Shaping an antibody to a DUF1799 protein

A protein surface that mixes oily side chains with charged ones poses two chemical problems. A binder must fit closely against the nonpolar parts, and it must compensate any polar group that it takes away from water. Here the surface belongs to a DUF1799 domain-containing protein from Pseudomonadota, and the binder is an antibody Fv. All structures and binding outcomes are predictions from modeled complexes, not measurements.

Target: MEIPPDQVEAVTLFFSLATQWREGFSGRIGLDYAAIRPTAEMAGIELTPDLFRDLRAMETEALKVWSEKRT

Starting design: VH: QVQLVQSGAEVKKPGASVKVSCKASGYTFTDYPISWVRQAPGQGLEWMGWIHPRLDLTSYNQKLQGRVTMTTDTSTSTAYMELRSLRSDDTAVYYCARGGEGTPQIFEYWGQGTLVTVSS VL: DIVMTQSPDSLAVSLGERATINCKSSQSLLSSLNGKNPLTWYQQKPGQPPKLLIYWASTRASGVPDRFSGSGSGTDFTLTISSLQAEDVAVYYCQSERKLRYTFGQGTKLEIK

Computed backbone of the complex, before any changes:
């Protein structure tokens, strides 16, 4: 997996959300965005637009990697 | 009380493969990635890659890509590193490591190391 | 790839004196979005795994004595031991992290003079 974001807090938040993925029939389909703010608060991370963009980049890369494993 | 306990030393011939284990205890195994770092005798440290047990995501050092595979068994809380097509310069102590609780990218916890010797 | 270069390769310092170890990265480590430097210092004694000393360039890890300090930003970083003690004899490594990829410096061997 390539980790595209450049922010330390984005990496920390991404791993803290490891249990917060929505599941579809064929596997994970995306992060539960409602969980992001509470998780960031408990991790002591300030949410910013840049941080959220980095988190979405990591989400996209993870979904890509999992999709390639199913094929 | 986080502990990482590794398998014992191995002696291998060139061309063989080795699979080193790292058994984790004292925490929820699936919450943290496990990284692997090696150190050739008298040399510095080289990062090999990491695996996240819950997410089944990996990142490898590109210098080793194609020869290394990292896996986990969540039922036994054990991480594995397999290095294939061994060469004499793969002789090293192999460590597993885990990040800190609020600093997952910083290696706070280390296994005791596993010596792998590759010789003809 | 980031190259981490330490200097000196070895040094000898008298007990109670100041030891300084330098680390230089081939690219700036300063995060573009949060102003932190993901630069970590480890201590390694013979037959042991590395031990975490300093992270984010200047934050001391839990249980690390006050005589250890880290400084620097961007490409130039320094580990300082303000008053060398016998138990500080070890090899010291700097490490960069970027996008969860890691590179170590070659190490600096510290001895008692």
């Amino acid at each position: 997996m390539e980790i595209p974001p450049d922010q330390v807090e984005a990496v920390t938040l991404f791993f803290s959300l490891a249990t917060q993925w929505r599941e579809g029939f064929s596997g994970r389909i995306g992060l539960d965005y409602a969980a992001i703010r509470p998780t960031a608060e408990m991790a002591g991370i300030e949410l910013t637009p840049d941080l959220f963009r980095d988190l979405r980049a990591m989400e996209t890369e993870a979904l890509k990697v999992w999709s390639e494993k199913r094929t | 009380q986080v502990q990482l306990v590794q398998s014992g030393a191995e002696v291998k011939k060139p061309g063989a493969s080795v699979k080193v284990s790292c058994k984790a205890s004292g925490y929820t195994f699936t919450d943290y990635p496990i990284s692997w770092v090696r150190q050739a005798p008298g040399q510095g440290l080289e990062w090999m890659g990491w695996i996240h047990p819950r997410l089944d995501l990996t990142s490898y050092n590109q210098k080793l890509q194609g020869r290394v595979t990292m896996t986990t068994d969540t039922s036994t809380s054990t991480a594995y590193m397999e290095l294939r097509s061994l060469r004499s310069d793969d002789t090293a102590v192999y460590y597993c490591a885990r990040g800190g609780e609020g600093t997952p990218q910083i290696f706070e916890y280390w296994g005791q190391g596993t010596l792998v010797t590759v010789s003809s | 790839d980031i190259v981490m270069t330490q200097s000196p390769d070895s040094l000898a310092v008298s007990l109670g004196e100041r030891a300084t170890i330098n680390c230089k990265s081939s690219q700036s480590l300063l995060s573009s979005l949060n102003g932190k430097n993901p630069l970590t210092w480890y201590q390694q004694k013979p037959g042991q795994p590395p031990k975490l000393l300093i992270y984010w360039a200047s934050t001391r890890a839990s249980g690390v004595p006050d005589r250890f300090s880290g400084s620097g930003s961007g490409t130039d970083f320094t580990l300082t031991i303000s008053s060398l003690q016998a138990e500080d004899v070890a090899v010291y490594y700097c490490q960069s992290e970027r996008k969860l990829r890691y590179t170590f410096g070659q190490g600096t061997k510290l001895e008692i003079k």

H: and L: mark the antibody's heavy and light chains, each numbered sequentially, and residues without a prefix are the target's. Each step alters the parent sequence, meaning the best design so far.

What does L:L33K do in CDR-L1, where the leucine rests against Q7 and D50? It is expected to help, and it enters the parent sequence. The lysine still touches Q7 and forms a salt bridge with D54, so a positive charge probably suits this acidic neighborhood better than hydrocarbon does.

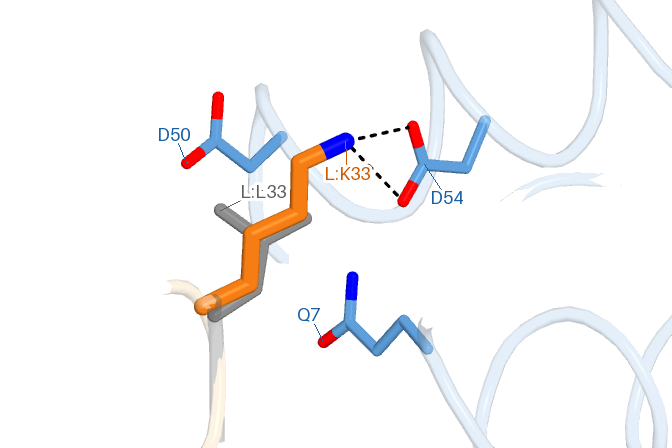
L:L33K beside Q7, D50 and D54, with the old side chain gray, the new one orange and target residues blue. Dashes in these pictures mark polar contacts in a single prediction; the discussion ignores those that don't recur across predictions.

In CDR-H2, H:H52 lies against F15, so what follows from H:H52V? Predicted affinity falls sharply. Valine still reaches F15, but H:L57 loses touch with W66. The histidine ring may help position the loop.

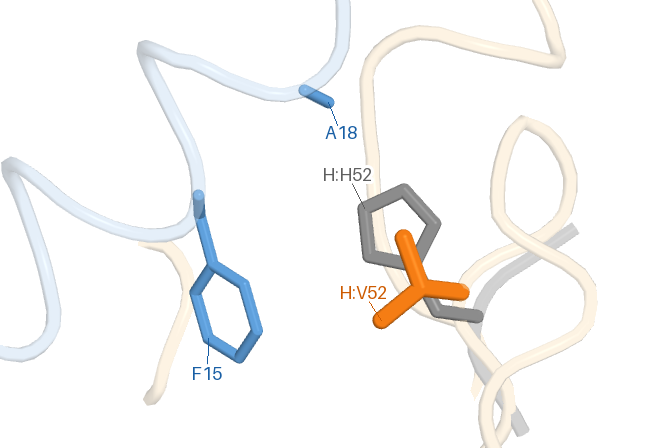
H:H52V with F15 and A18.

H:L55, in the same loop, touches F14, A18 and W66, and its backbone hydrogen-bonds to W66. How does H:L55V fare? It is expected to be a much weaker binder, and no reliable pose emerges. Shorter and branched next to the backbone, valine may fit this nonpolar patch poorly.

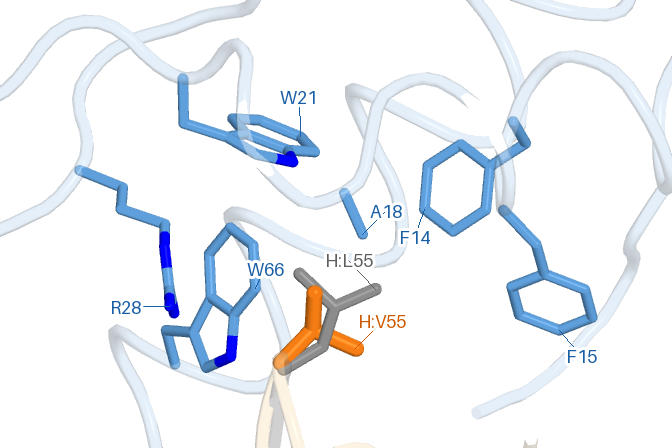
H:L55V overlaid on the parent pose, near F14, A18 and W66.

What about H:H52L, which also replaces the ring beside F15? Predicted binding is greatly reduced. The leucine meets A18 instead, while H:L55 leaves F14 and touches R28. New contacts appear from H:W50 to F15 and H:Q105 to T12, but apparently do not compensate for the ring.

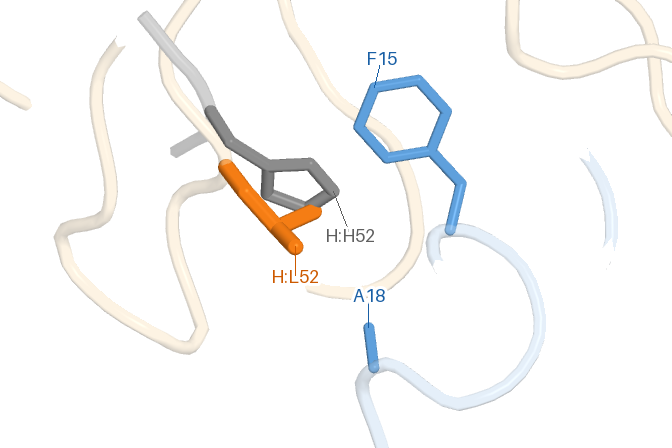
H:H52L with F15 and A18.

H:D56 holds K69 through a salt bridge and a backbone hydrogen bond. What is the effect of H:D56G? It is predicted to destabilize the complex considerably. The backbone bond survives but the charge pair disappears, a likely cause, and glycine may also loosen the loop.

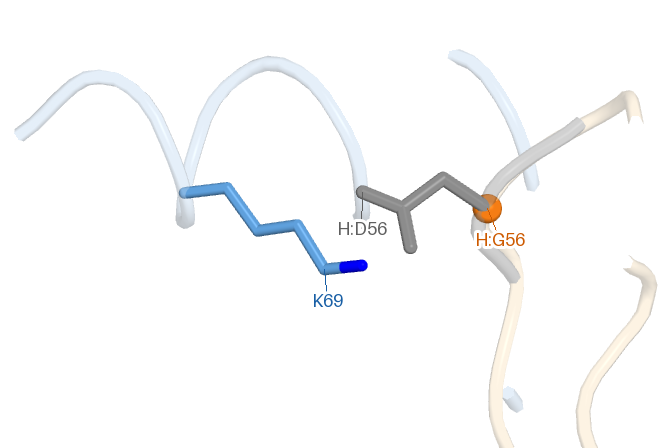
H:D56G next to K69.

What happens with L:K33L + L:K99N, when the first lysine contacts Q7 and D54 and the second, in CDR-L3, contacts I3, P4 and D6? Predicted affinity drops steeply. Leucine touches Q7 and E9, and asparagine touches I3 and P5. The D54 salt bridge is gone, as are the L:K36 bridge to E9 and the contacts of H:P104 with F15 and L:W56 with V8. Undoing the first step plausibly contributes, but the two changes cannot be separated.

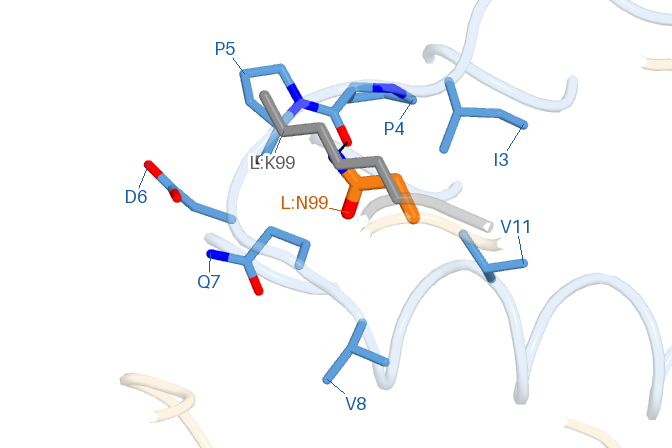
L:K99N near I3, P4, P5 and D6, with the old binder overlaid on the new pose.

How does H:L55K behave where leucine meets F14, A18 and W66? It is expected to hurt badly, and the model finds no dependable placement. Burying a charge among these nonpolar groups is probably costly.

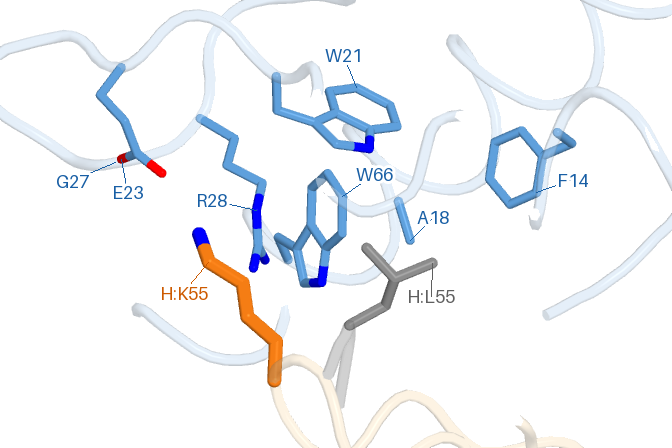
H:L55K superimposed on the parent pose, near F14, A18 and W66.

H:L57 nestles among M1, F14, A62, V65 and W66, while H:P104 in CDR-H3 touches T12 and F15. What comes of H:L57W + H:P104S? The variant is expected to be a far weaker binder, and its pose is uncertain. Tryptophan may overfill the pocket and serine may relax the loop, but neither is tested alone.

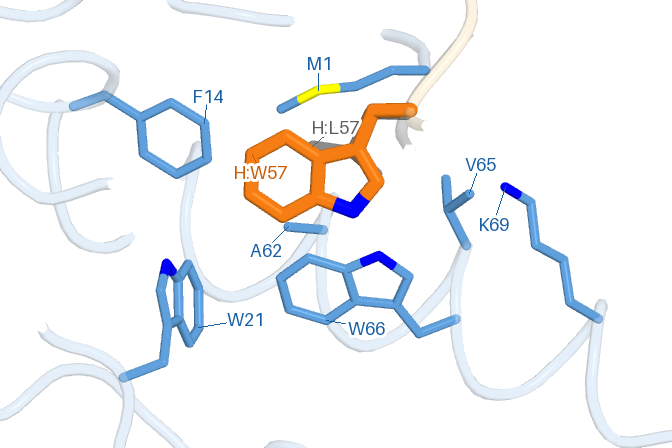
H:L57W placed on the parent pose, among M1, F14, A62, V65 and W66.

What does L:K99R do beside I3, P4 and D6? Predicted binding is essentially unchanged, so the lysine stays. Arginine keeps the I3 and P4 contacts and makes a salt bridge with D6. Such a pair may gain little if water already satisfies both charges.

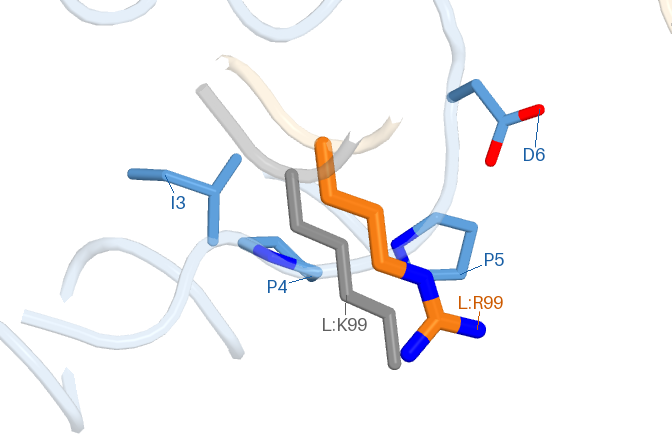
L:K99R with I3, P4, P5 and D6.

How does the H:L57 pocket of M1, F14, A62, V65 and W66 respond to H:L57D? Predicted affinity falls a long way, with no trustworthy pose. Aspartate branches like leucine, but its charge is probably expensive to strip of water here.

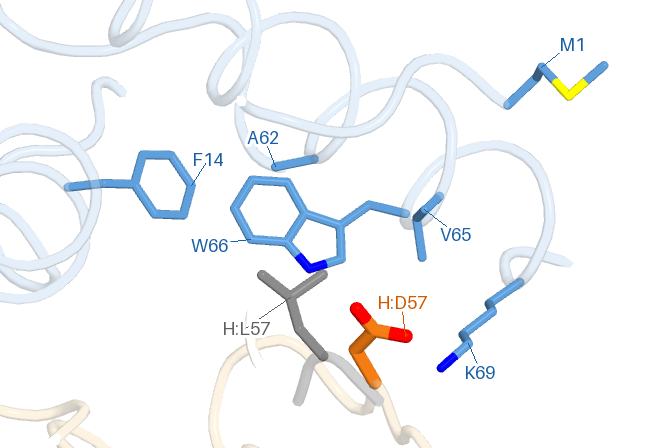
H:L57D among M1, F14, A62, V65 and W66.

And H:L57Q, a neutral amide in place of the same enclosed leucine? Predicted binding is again much reduced, and the placement unresolved. Charge thus seems not to be the whole problem: the pocket appears to favor a nonpolar side chain of leucine's size.

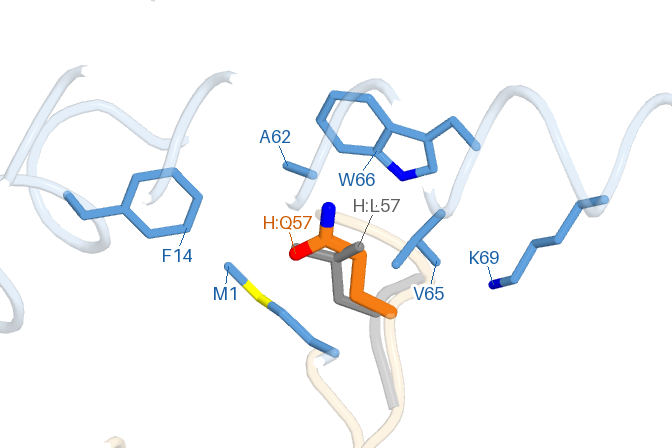
H:L57Q overlaid on the parent pose, among M1, F14, A62, V65 and W66.

What results from H:L55I + H:P104I, replacing the leucine on F14, A18 and W66 and the proline on T12 and F15? The pair is predicted to destabilize the complex severely and yields no convincing pose. Both new residues are nonpolar, which suggests a problem of shape or loop conformation at either position.

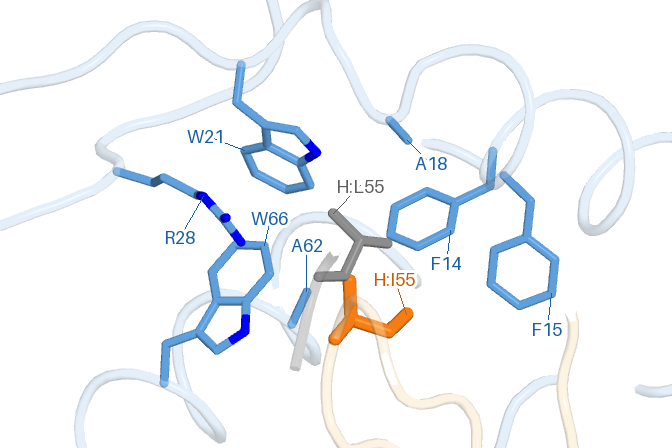
H:L55I near F14, F15, A18 and W66.

Glutamine shares some of histidine's hydrogen-bonding ability, so how does H:H52Q do against F15? It is expected to hurt greatly. Glutamine touches F15, H:W50 gains contact there, and the H:L55 backbone bonds to R28, but H:L55 leaves F14 and H:P104 leaves F15. With valine, leucine and glutamine all disturbing other contacts, the flat ring itself seems to matter.

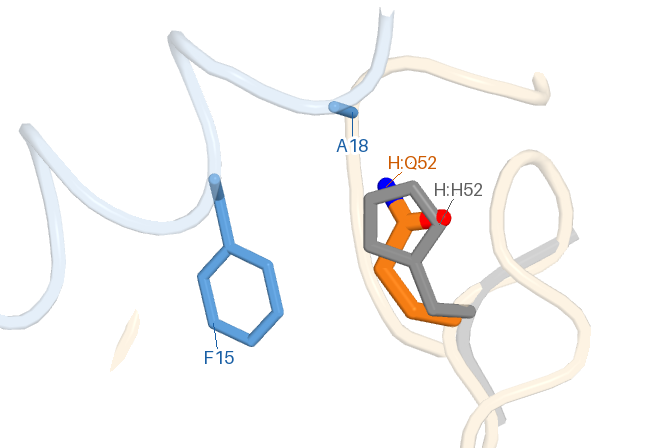
H:H52Q with F15 and A18.

What of H:L57E + H:T58P, which alters the pocket leucine and a threonine joined to M1 by a backbone-to-backbone hydrogen bond? Predicted affinity plunges, and no pose can be trusted. Glutamate brings charge into the pocket, and proline lacks a backbone NH and constrains the chain. Either could be responsible.

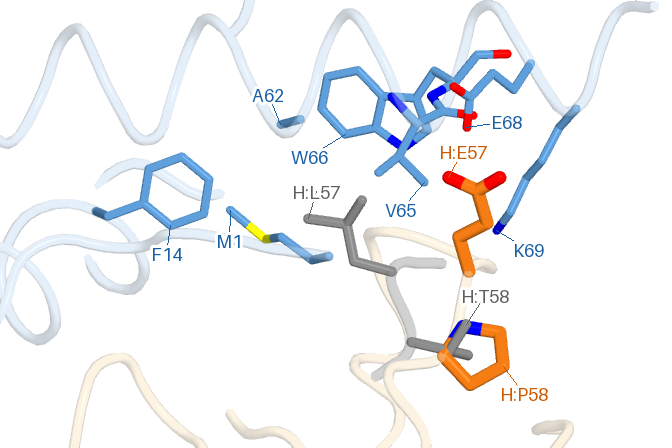
H:L57E + H:T58P set on the parent pose, near M1, F14, V65 and W66.

Does L:K99T, which removes the charge beside I3, P4 and D6, make a difference? Predicted binding stays about level, and the parent sequence is kept. Threonine still touches I3 and P4, so a positive charge appears dispensable here.

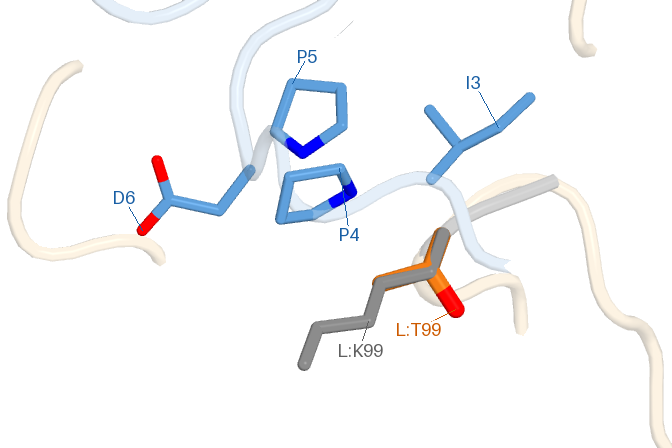
L:K99T with I3, P4, P5 and D6.

In the parent sequence, H:Q105 of CDR-H3 lies against V8 and V11. What does H:Q105T bring? It is expected to be a much stronger binder and is carried forward. Threonine touches the same valines, while contacts lapse between H:P104 and F15, L:W56 and V8, and L:K99 and P4. A compact, methyl-bearing side chain may suit valines better than a long amide, though the contacts do not explain the gain.

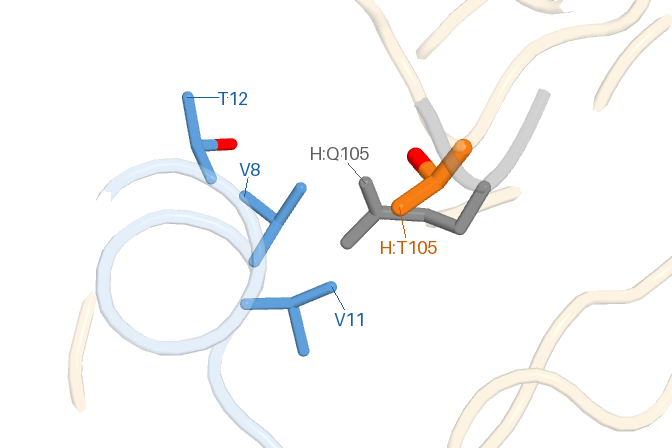
H:Q105T with V8, V11 and T12.

H:P33 in CDR-H1 touches F15, and the H:T58 backbone bonds to M1. What does H:P33L + H:T58S do? Predicted binding is improved, and both changes join the parent sequence. Leucine stays on F15 and serine keeps the M1 bond, while H:L55 shifts from F14 to F15 and L:K99 reaches P5. Leucine may cover F15 more fully, but neither change can be credited alone.

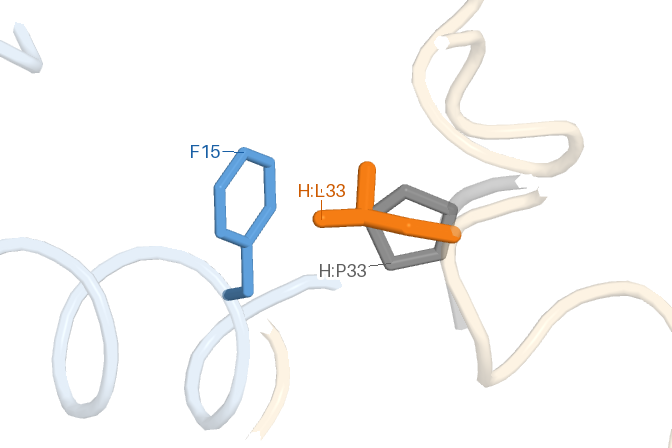
H:P33L against F15.

H:L55 now touches F15, A18 and W66, and L:N34 in CDR-L1 rests on E9 and hydrogen-bonds to it. What follows from H:L55I + L:N34I? The combination is expected to hurt substantially and is not kept. H:I55 retains leucine's contacts and L:K99 regains P4, but L:I34 only grazes E9 and H:R54 loses its backbone bond to R28. The lost hydrogen bonds may be to blame, as may isoleucine's branching at H:55.

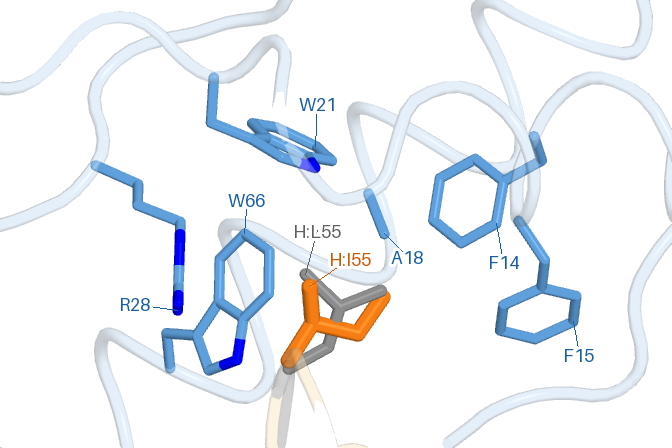
H:L55I near F15, A18, R28 and W66.

The best design carries L:L33K + H:Q105T + H:P33L + H:T58S. It is expected to be a far stronger binder than the start, and its interface is modeled with confidence.

Final design: VH: QVQLVQSGAEVKKPGASVKVSCKASGYTFTDYLISWVRQAPGQGLEWMGWIHPRLDLSSYNQKLQGRVTMTTDTSTSTAYMELRSLRSDDTAVYYCARGGEGTPTIFEYWGQGTLVTVSS VL: DIVMTQSPDSLAVSLGERATINCKSSQSLLSSKNGKNPLTWYQQKPGQPPKLLIYWASTRASGVPDRFSGSGSGTDFTLTISSLQAEDVAVYYCQSERKLRYTFGQGTKLEIK

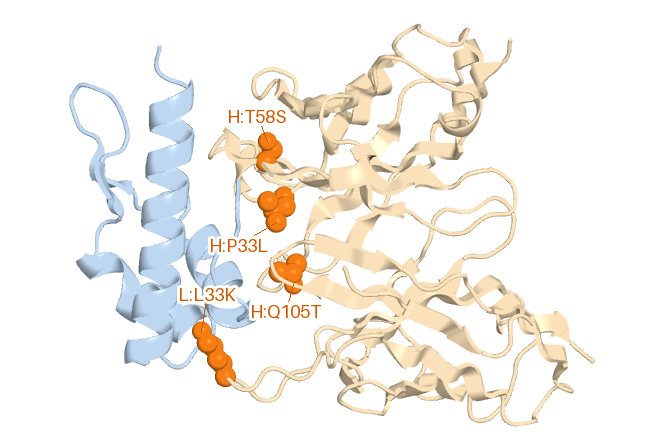
The final complex, with the target pale blue, the binder pale orange and the side chains that differ from the start as orange spheres.

The predictions favor an interface built on CDR-H2: leucine at H:57 in the pocket lined by F14, V65 and W66, leucine at H:55 against A18 and W66, histidine at H:52 on F15, and aspartate at H:56 facing K69. Nonpolar side chains at H:33, H:50 and L:100 complete the cover of F15. Threonine is preferred to glutamine at H:105, although its contacts with V8 and V11 are not evident in the final model. On the acidic side, the predictions favor lysine at L:33 for D54 and, less certainly, asparagine at L:34 for E9. L:99 accepts lysine, arginine or threonine, and H:58, which bonds through its backbone, accepts threonine or serine. The changes to avoid are polar or charged side chains at H:57, a charge or a branch next to the backbone at H:55, and loss of the H:52 ring or the H:56 charge.